# Minibinder design against a putative pterin-4-alpha-carbinolamine dehydratase

The target is a putative pterin-4-alpha-carbinolamine dehydratase from Flavobacteriaceae.

Target sequence: MTLLTQDAIEKKLLRFPDWEYYENAIHVEFEFDNFKDCFSAMSRIAFECEAQNHHPNWTNVYNILTISLSTHSANGVTEKDFKLAEAIETIVEVQE

Starting binder: DEEDEEEVAAIAREFRGKSFAEELELLEEYAERNLSLAELKALVRQVRKLFRRMVKSGGYDEDQLLRANRLYKIFKKRARRKKREENQ

Structure prediction before any mutation:
Amino acid sequence: MTLLTQDAIEKKLLRFPDWEYYENAIHVEFEFDNFKDCFSAMSRIAFECEAQNHHPNWTNVYNILTISLSTHSANGVTEKDFKLAEAIETIVEVQE
Amino acid sequence: DEEDEEEVAAIAREFRGKSFAEELELLEEYAERNLSLAELKALVRQVRKLFRRMVKSGGYDEDQLLRANRLYKIFKKRARRKKREENQ
């Protein structure tokens, strides 16, 4: 996996308007209608993380899910992070 | 509530079967209207679906991507402002 430059990251983020790049990672916050929907989304995301063998740093407080993605072995953001971000967006959209 | 569900359904029906260009034009027309919170939320969702289709298909140009990005931020900002006003 090739470490992405900031310019490349920002270009990719045009397709992910809720995500931001800072602190050497891409970040998003999702707000669900209730805890049950948030937890359900997290469960589906977890299965995808296992399928991709790529895992987020994330926090859940009630109906809020905060996610940070980076590739530690590359010390930055790579295509793996965006591949997982795409799957996360699909899961969250279907949930809605 | 039932009225919100109908508003959402009506918007979804309007976007069915449209090309990226047609969808963007319709979204830009909506951006000029006074919209309820339910309508704004529905439009935010429609733009999210558009982004997903764009990423999956790759059949868009840069202008379409930038327009979609702008519209998303407009609707999302308006929805947040409207939600605060209704919760006051």

Every structure and binding effect described here was computed, not measured.

## 1. Arg45His, Arg48Val, Lys76Met

In the starting binder, the first baseline, Arg45 on helix 3 grazed target Glu96. Its neighbor Arg48 formed salt bridges with target Asp18 and Glu96, and Lys76 on helix 4 also paired with Asp18. The mutant scored below the baseline and had no reliable pose. Removing so much positive charge opposite acidic residues may have been responsible.

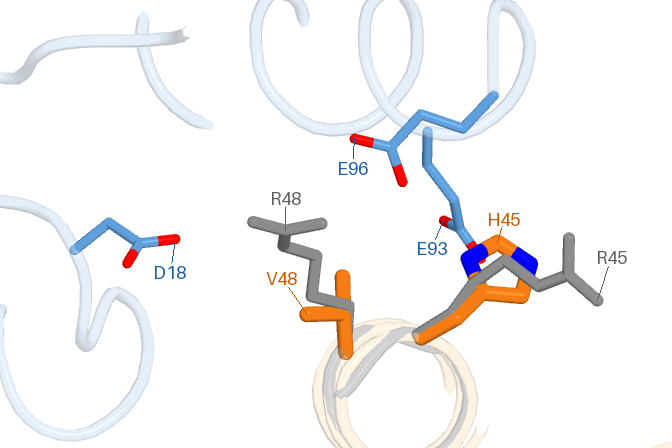
Arg48Val and Arg45His overlaid on the baseline pose near target Asp18, Glu93 and Glu96, with old side chains gray, new ones orange and target residues blue. Throughout, dashed lines are the polar contacts of just the one model drawn; the text goes by what most predictions agree on, which may be fewer bonds.

## 2. Phe51Leu

Binder Phe51, on helix 3, lay against target Arg15 and Pro17. Predicted affinity was essentially unchanged, and the baseline stayed. Leucine kept only the Pro17 contact, while binder Asn69 gained packing on target Leu14 and binder Lys49 left target Glu93. The aromatic ring appeared dispensable.

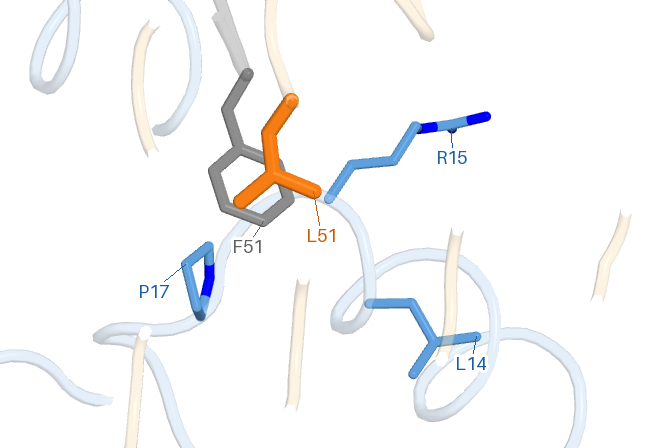
Phe51Leu beside target Leu14, Arg15 and Pro17.

## 3. Phe51Val

The same phenylalanine, covering target Arg15 and Pro17, was shortened further. Predicted affinity rose, making this the new baseline. Val51 packed on Arg15, the Asn69 and Lys49 shifts recurred, and binder Leu65 lost touch with Arg15. A compact, branched side chain may have let the helix settle better, though the contacts alone did not explain the gain.

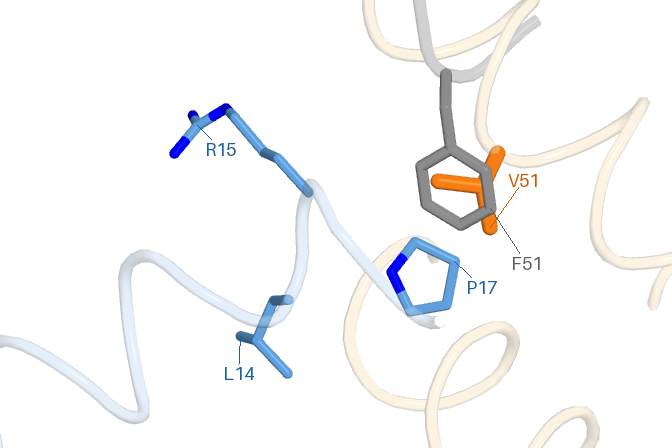
Phe51Val beside target Leu14, Arg15 and Pro17.

## 4. Leu50Ser, Lys76Arg, Lys83Arg

Binder Lys76 paired with target Asp18, while Leu50 and Lys83 had no lasting target contact. The mutant scored far below the baseline and could not be placed with confidence. Both arginines preserved charge, so one suspect was Ser50, which could have weakened the binder's own hydrophobic packing.

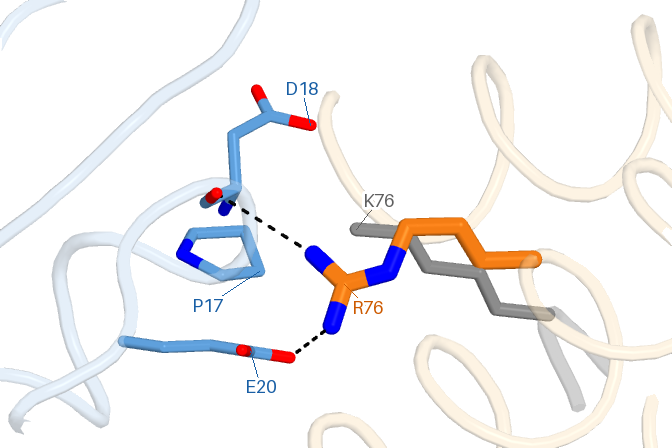
Lys76Arg near target Pro17, Asp18 and Glu20.

## 5. Arg48Glu, Tyr72Val

Binder Arg48 made a salt bridge to target Asp18. Tyr72, on helix 4, rested on the target's Pro17–Asp18 loop and hydrogen-bonded to Asp18. Predicted affinity fell sharply, leaving no dependable pose. Glutamate probably repelled Asp18, and valine was likely too short to cover the loop.

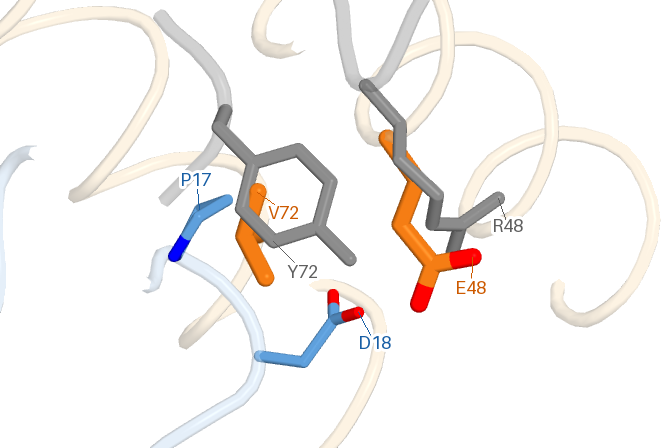
Tyr72Val and Arg48Glu at target Pro17 and Asp18.

## 6. Leu66Gln

Binder Leu66, on helix 4, packed against target Leu14. The mutant scored below the baseline. Glutamine only brushed Leu14, and its polar amide may have suited these greasy surroundings poorly.

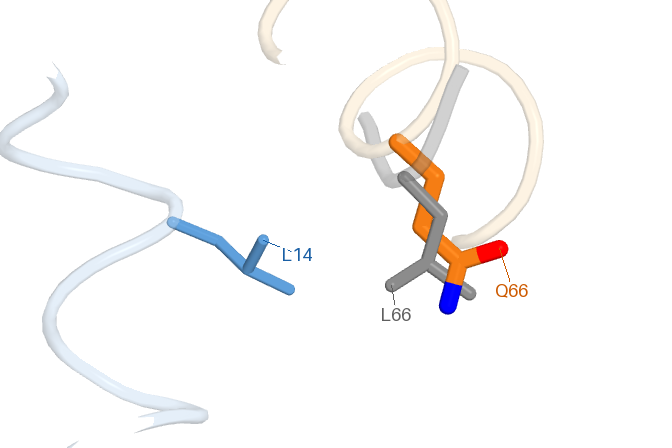
Leu66Gln next to target Leu14.

## 7. Arg48Glu, Lys56Tyr, Leu65Ala

Binder Arg48 paired with target Asp18, Leu65 on helix 4 leaned on target Leu14, and Lys56 had no persistent partner. A steep fall in predicted affinity followed, with no trustworthy pose. Charge repulsion at Asp18 was again plausible, as was lost hydrophobic cover for Leu14.

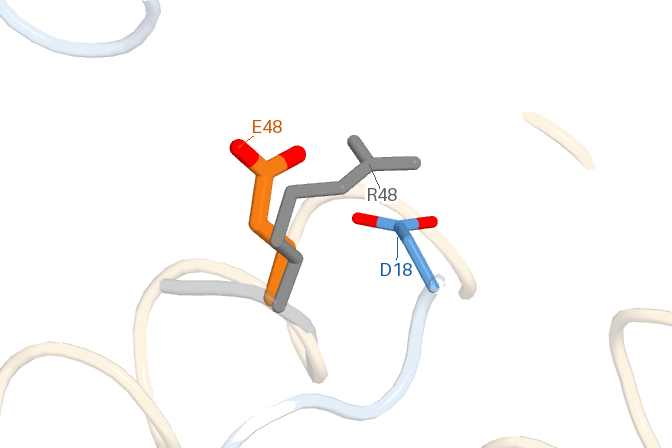
Arg48Glu overlaid on the baseline pose beside target Asp18.

## 8. Tyr72Lys

Binder Tyr72 covered target Pro17 and Asp18 and hydrogen-bonded to the latter. Predicted affinity fell, and the binder's placement became uncertain. Lysine could in principle pair with Asp18, so this single mutation suggested that the ring's broad packing surface mattered more than added charge.

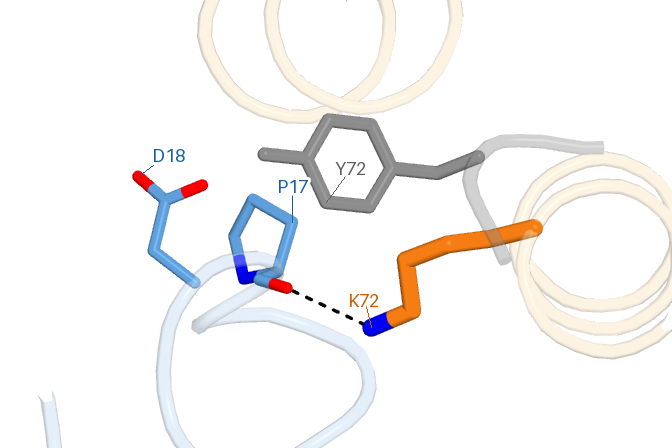
Tyr72Lys at target Pro17 and Asp18.

## 9. Arg48Val, Leu66Ile

Binder Arg48 held its salt bridge to target Asp18, and Leu66 touched target Leu14. The mutant scored above the baseline and replaced it. Val48 packed on Asp18, while Ile66 made no regular target contact. Binder Tyr72 lost its hydrogen bond to Asp18, and Lys76 its salt bridge.

Polar bonds to this aspartate were apparently optional, perhaps because exposed pairs gain little over solvation. Neither mutation could be credited alone, but Val48 now seemed an unlikely sole cause of mutant 1's decline.

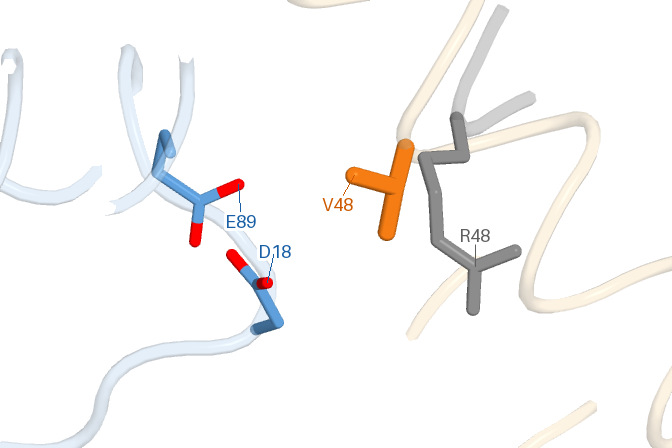
Arg48Val near target Asp18 and Glu89.

## 10. Val51Trp, Arg52Tyr

In this baseline, binder Val51 touched target Arg15 and Pro17, and Arg52 lay against Glu93 on a target helix. Predicted affinity dropped a long way, and no convincing pose emerged. Two bulky rings may have crowded the helix 3 face, and tyrosine removed a positive charge facing several glutamates.

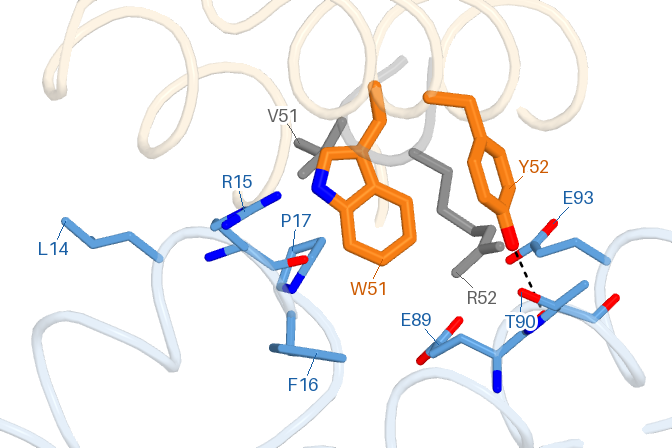
Val51Trp and Arg52Tyr among target Leu14 through Pro17, Glu89, Thr90 and Glu93.

## 11. Arg45Lys, Val51Leu, Leu65Phe

Binder Arg45 packed and paired with target Glu96, Val51 met target Arg15 and Pro17, and Leu65 met target Leu14. The combination scored far below the baseline, without a reliable pose. Leucine at 51 had already done less well than valine, while phenylalanine might have crowded Leu14 and lysine weakened the Glu96 contact.

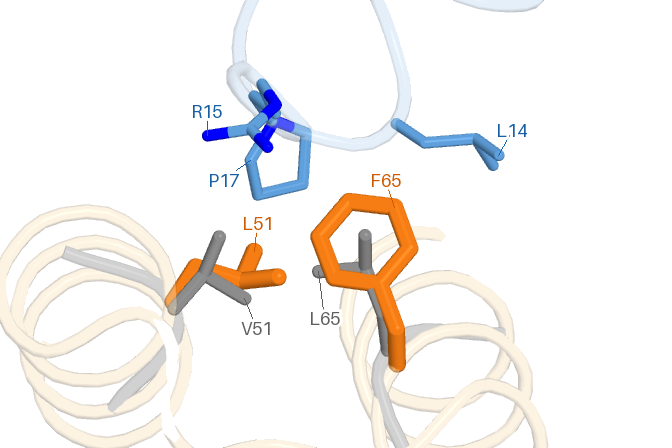
Val51Leu and Leu65Phe overlaid on the baseline pose near target Leu14, Arg15 and Pro17.

## 12. Lys41Arg, Arg52Glu, Tyr72Lys

Binder Lys41, on helix 3, paired with Glu31 on a target strand. Arg52 rested on target Glu93, and Tyr72 on target Pro17 and Asp18. Predicted affinity fell heavily, and the pose was unresolved. Lys72 had already been unfavorable alone, and Glu52 probably added repulsion from the target's acidic helix.

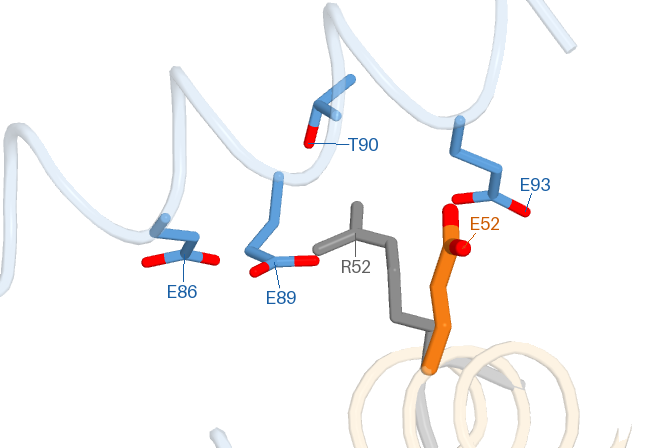
Arg52Glu overlaid on the baseline pose facing target Glu86, Glu89, Thr90 and Glu93.

## 13. Glu5Lys, Glu14Gln, Val55Thr

Binder Glu5 and Glu14, on helix 1, had no stable target contacts, while Val55 on helix 3 packed on target Arg15. Predicted affinity rose substantially, and all three mutations entered the baseline. Thr55 kept the Arg15 contact, and Lys5 and Gln14 remained unengaged. Binder Arg52 traded packing on target Glu93 for a salt bridge with target Glu86.

A less negative binder may have suited this acidic surface, and threonine offered valine's shape with more polarity beside an arginine. Their contributions could not be separated.

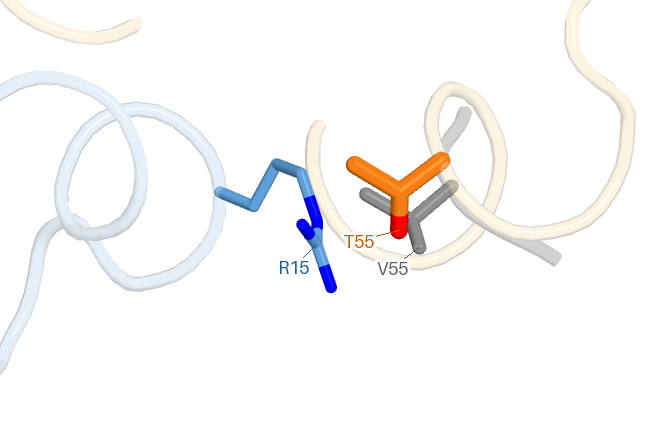
Val55Thr against target Arg15.

## 14. Lys41Ala, Lys56Arg, Leu65Gln

Binder Lys41 and Lys56 now formed salt bridges with target Glu31 and Glu93, respectively, and Leu65 packed on target Leu14. The mutant scored far below the baseline and found no confident placement. Alanine could not pair with Glu31, and glutamine was probably a poor partner for Leu14.

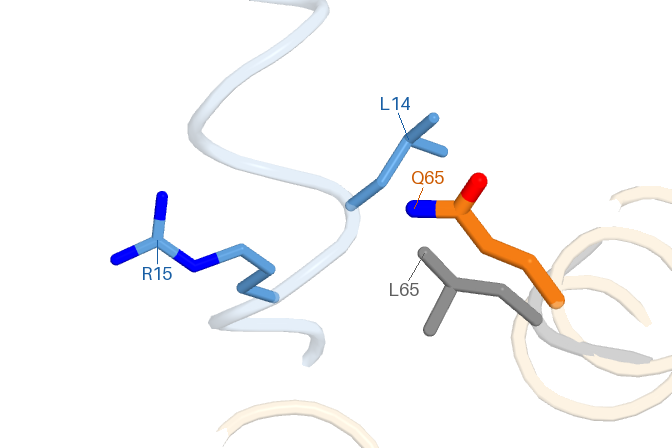
Leu65Gln overlaid on the baseline pose near target Leu14 and Arg15.

## 15. Glu23Ser, Val48Arg, Arg80Lys

Binder Val48 packed on target Asp18, Arg80 on helix 4 skimmed target Glu20, and Glu23 on helix 2 had no regular partner. Predicted affinity fell markedly. Ser23 and Lys80 made no lasting contacts. Binder Arg48, Tyr72 and Lys76 all regained their polar bonds to Asp18, but Lys41 lost target Glu31. Binder Arg52 returned to packing on target Glu93, losing its bonds to target Glu86 and Thr90. Engaging Asp18 may have pulled the binder from better contacts.

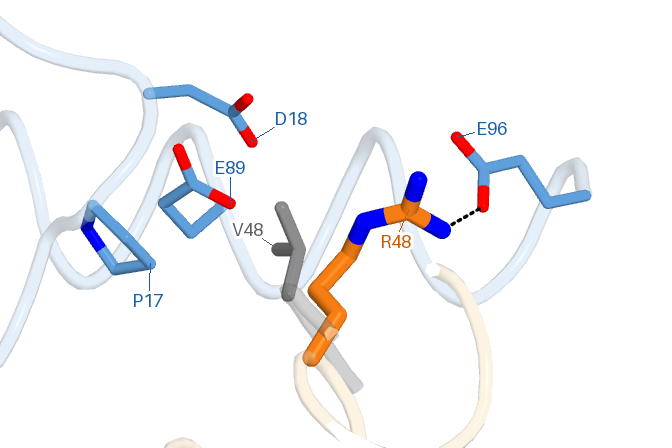
Val48Arg near target Pro17, Asp18, Glu89 and Glu96.

## 16. Val48Arg, Lys49Arg, Lys83Arg

Binder Val48 sat on target Asp18, while Lys49 and Lys83 lightly touched target Glu96 and Glu31, respectively. This mutant scored far below the baseline. Arg48 packed on target Glu93 and paired with Glu96, whereas Arg49 and Arg83 had no steady partners. Binder Tyr72 and Lys76 bonded to Asp18 again, but the salt bridges from binder Lys41, Arg45 and Arg52 to target Glu31, Glu96 and Glu86 disappeared. The resemblance to mutant 15 implicated Arg48, although it was never restored alone.

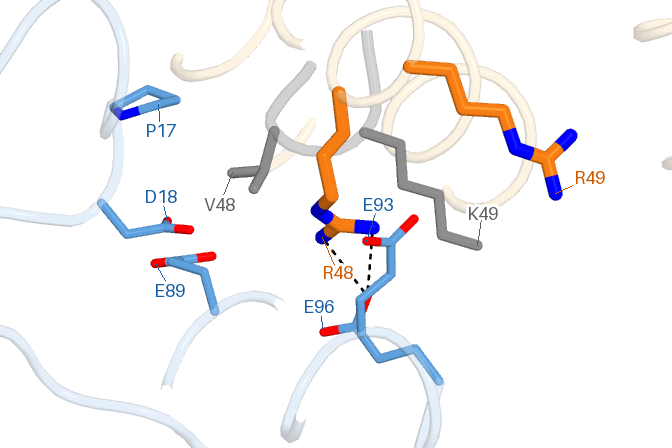
Val48Arg and Lys49Arg near target Pro17, Asp18, Glu89, Glu93 and Glu96.

## Final design and what the predictions favored

Mutant 13 was the best overall, carrying Glu5Lys, Glu14Gln, Arg48Val, Phe51Val, Val55Thr and Leu66Ile. It scored far above the starting binder, with a confidently modelled interface.

Final binder: DEEDKEEVAAIARQFRGKSFAEELELLEEYAERNLSLAELKALVRQVVKLVRRMTKSGGYDEDQLIRANRLYKIFKKRARRKKREENQ

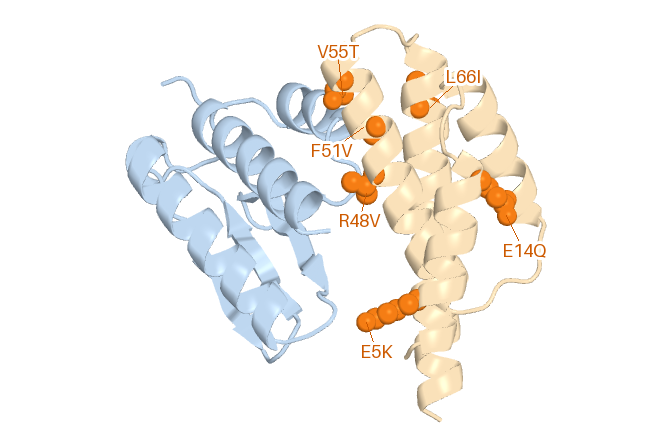
The final complex, with the target pale blue, the binder pale orange and side chains differing from the start as orange spheres.

The predictions favored close packing along target Leu14, Arg15, Pro17 and Asp18. Binder helix 3 supplied compact, branched side chains: Val48 on Asp18, Val51 on Arg15 and Pro17, and Thr55 on Arg15. Helix 4 supplied an aromatic Tyr72 over Pro17 and Asp18, a hydrophobic Leu65 on Leu14, and Asn69, which packed on Leu14 and hydrogen-bonded to its backbone.

Around that patch, the models favored positive charge. Binder Lys41 paired with target Glu31, Arg45 with Glu96, and Lys56 with Glu93. Binder Arg52 bridged target Glu86 and Glu93, packed on Glu89 and hydrogen-bonded to Thr90.

Single mutations argued against lysine at binder position 72 and glutamine at 66, and preferred valine to larger residues at 51. Less certainly, combined mutations argued against acids at 48 or 52, replacing Leu65, and restoring Arg48. Extra bonds to target Asp18 did not raise predicted affinity when they came with lost salt bridges elsewhere.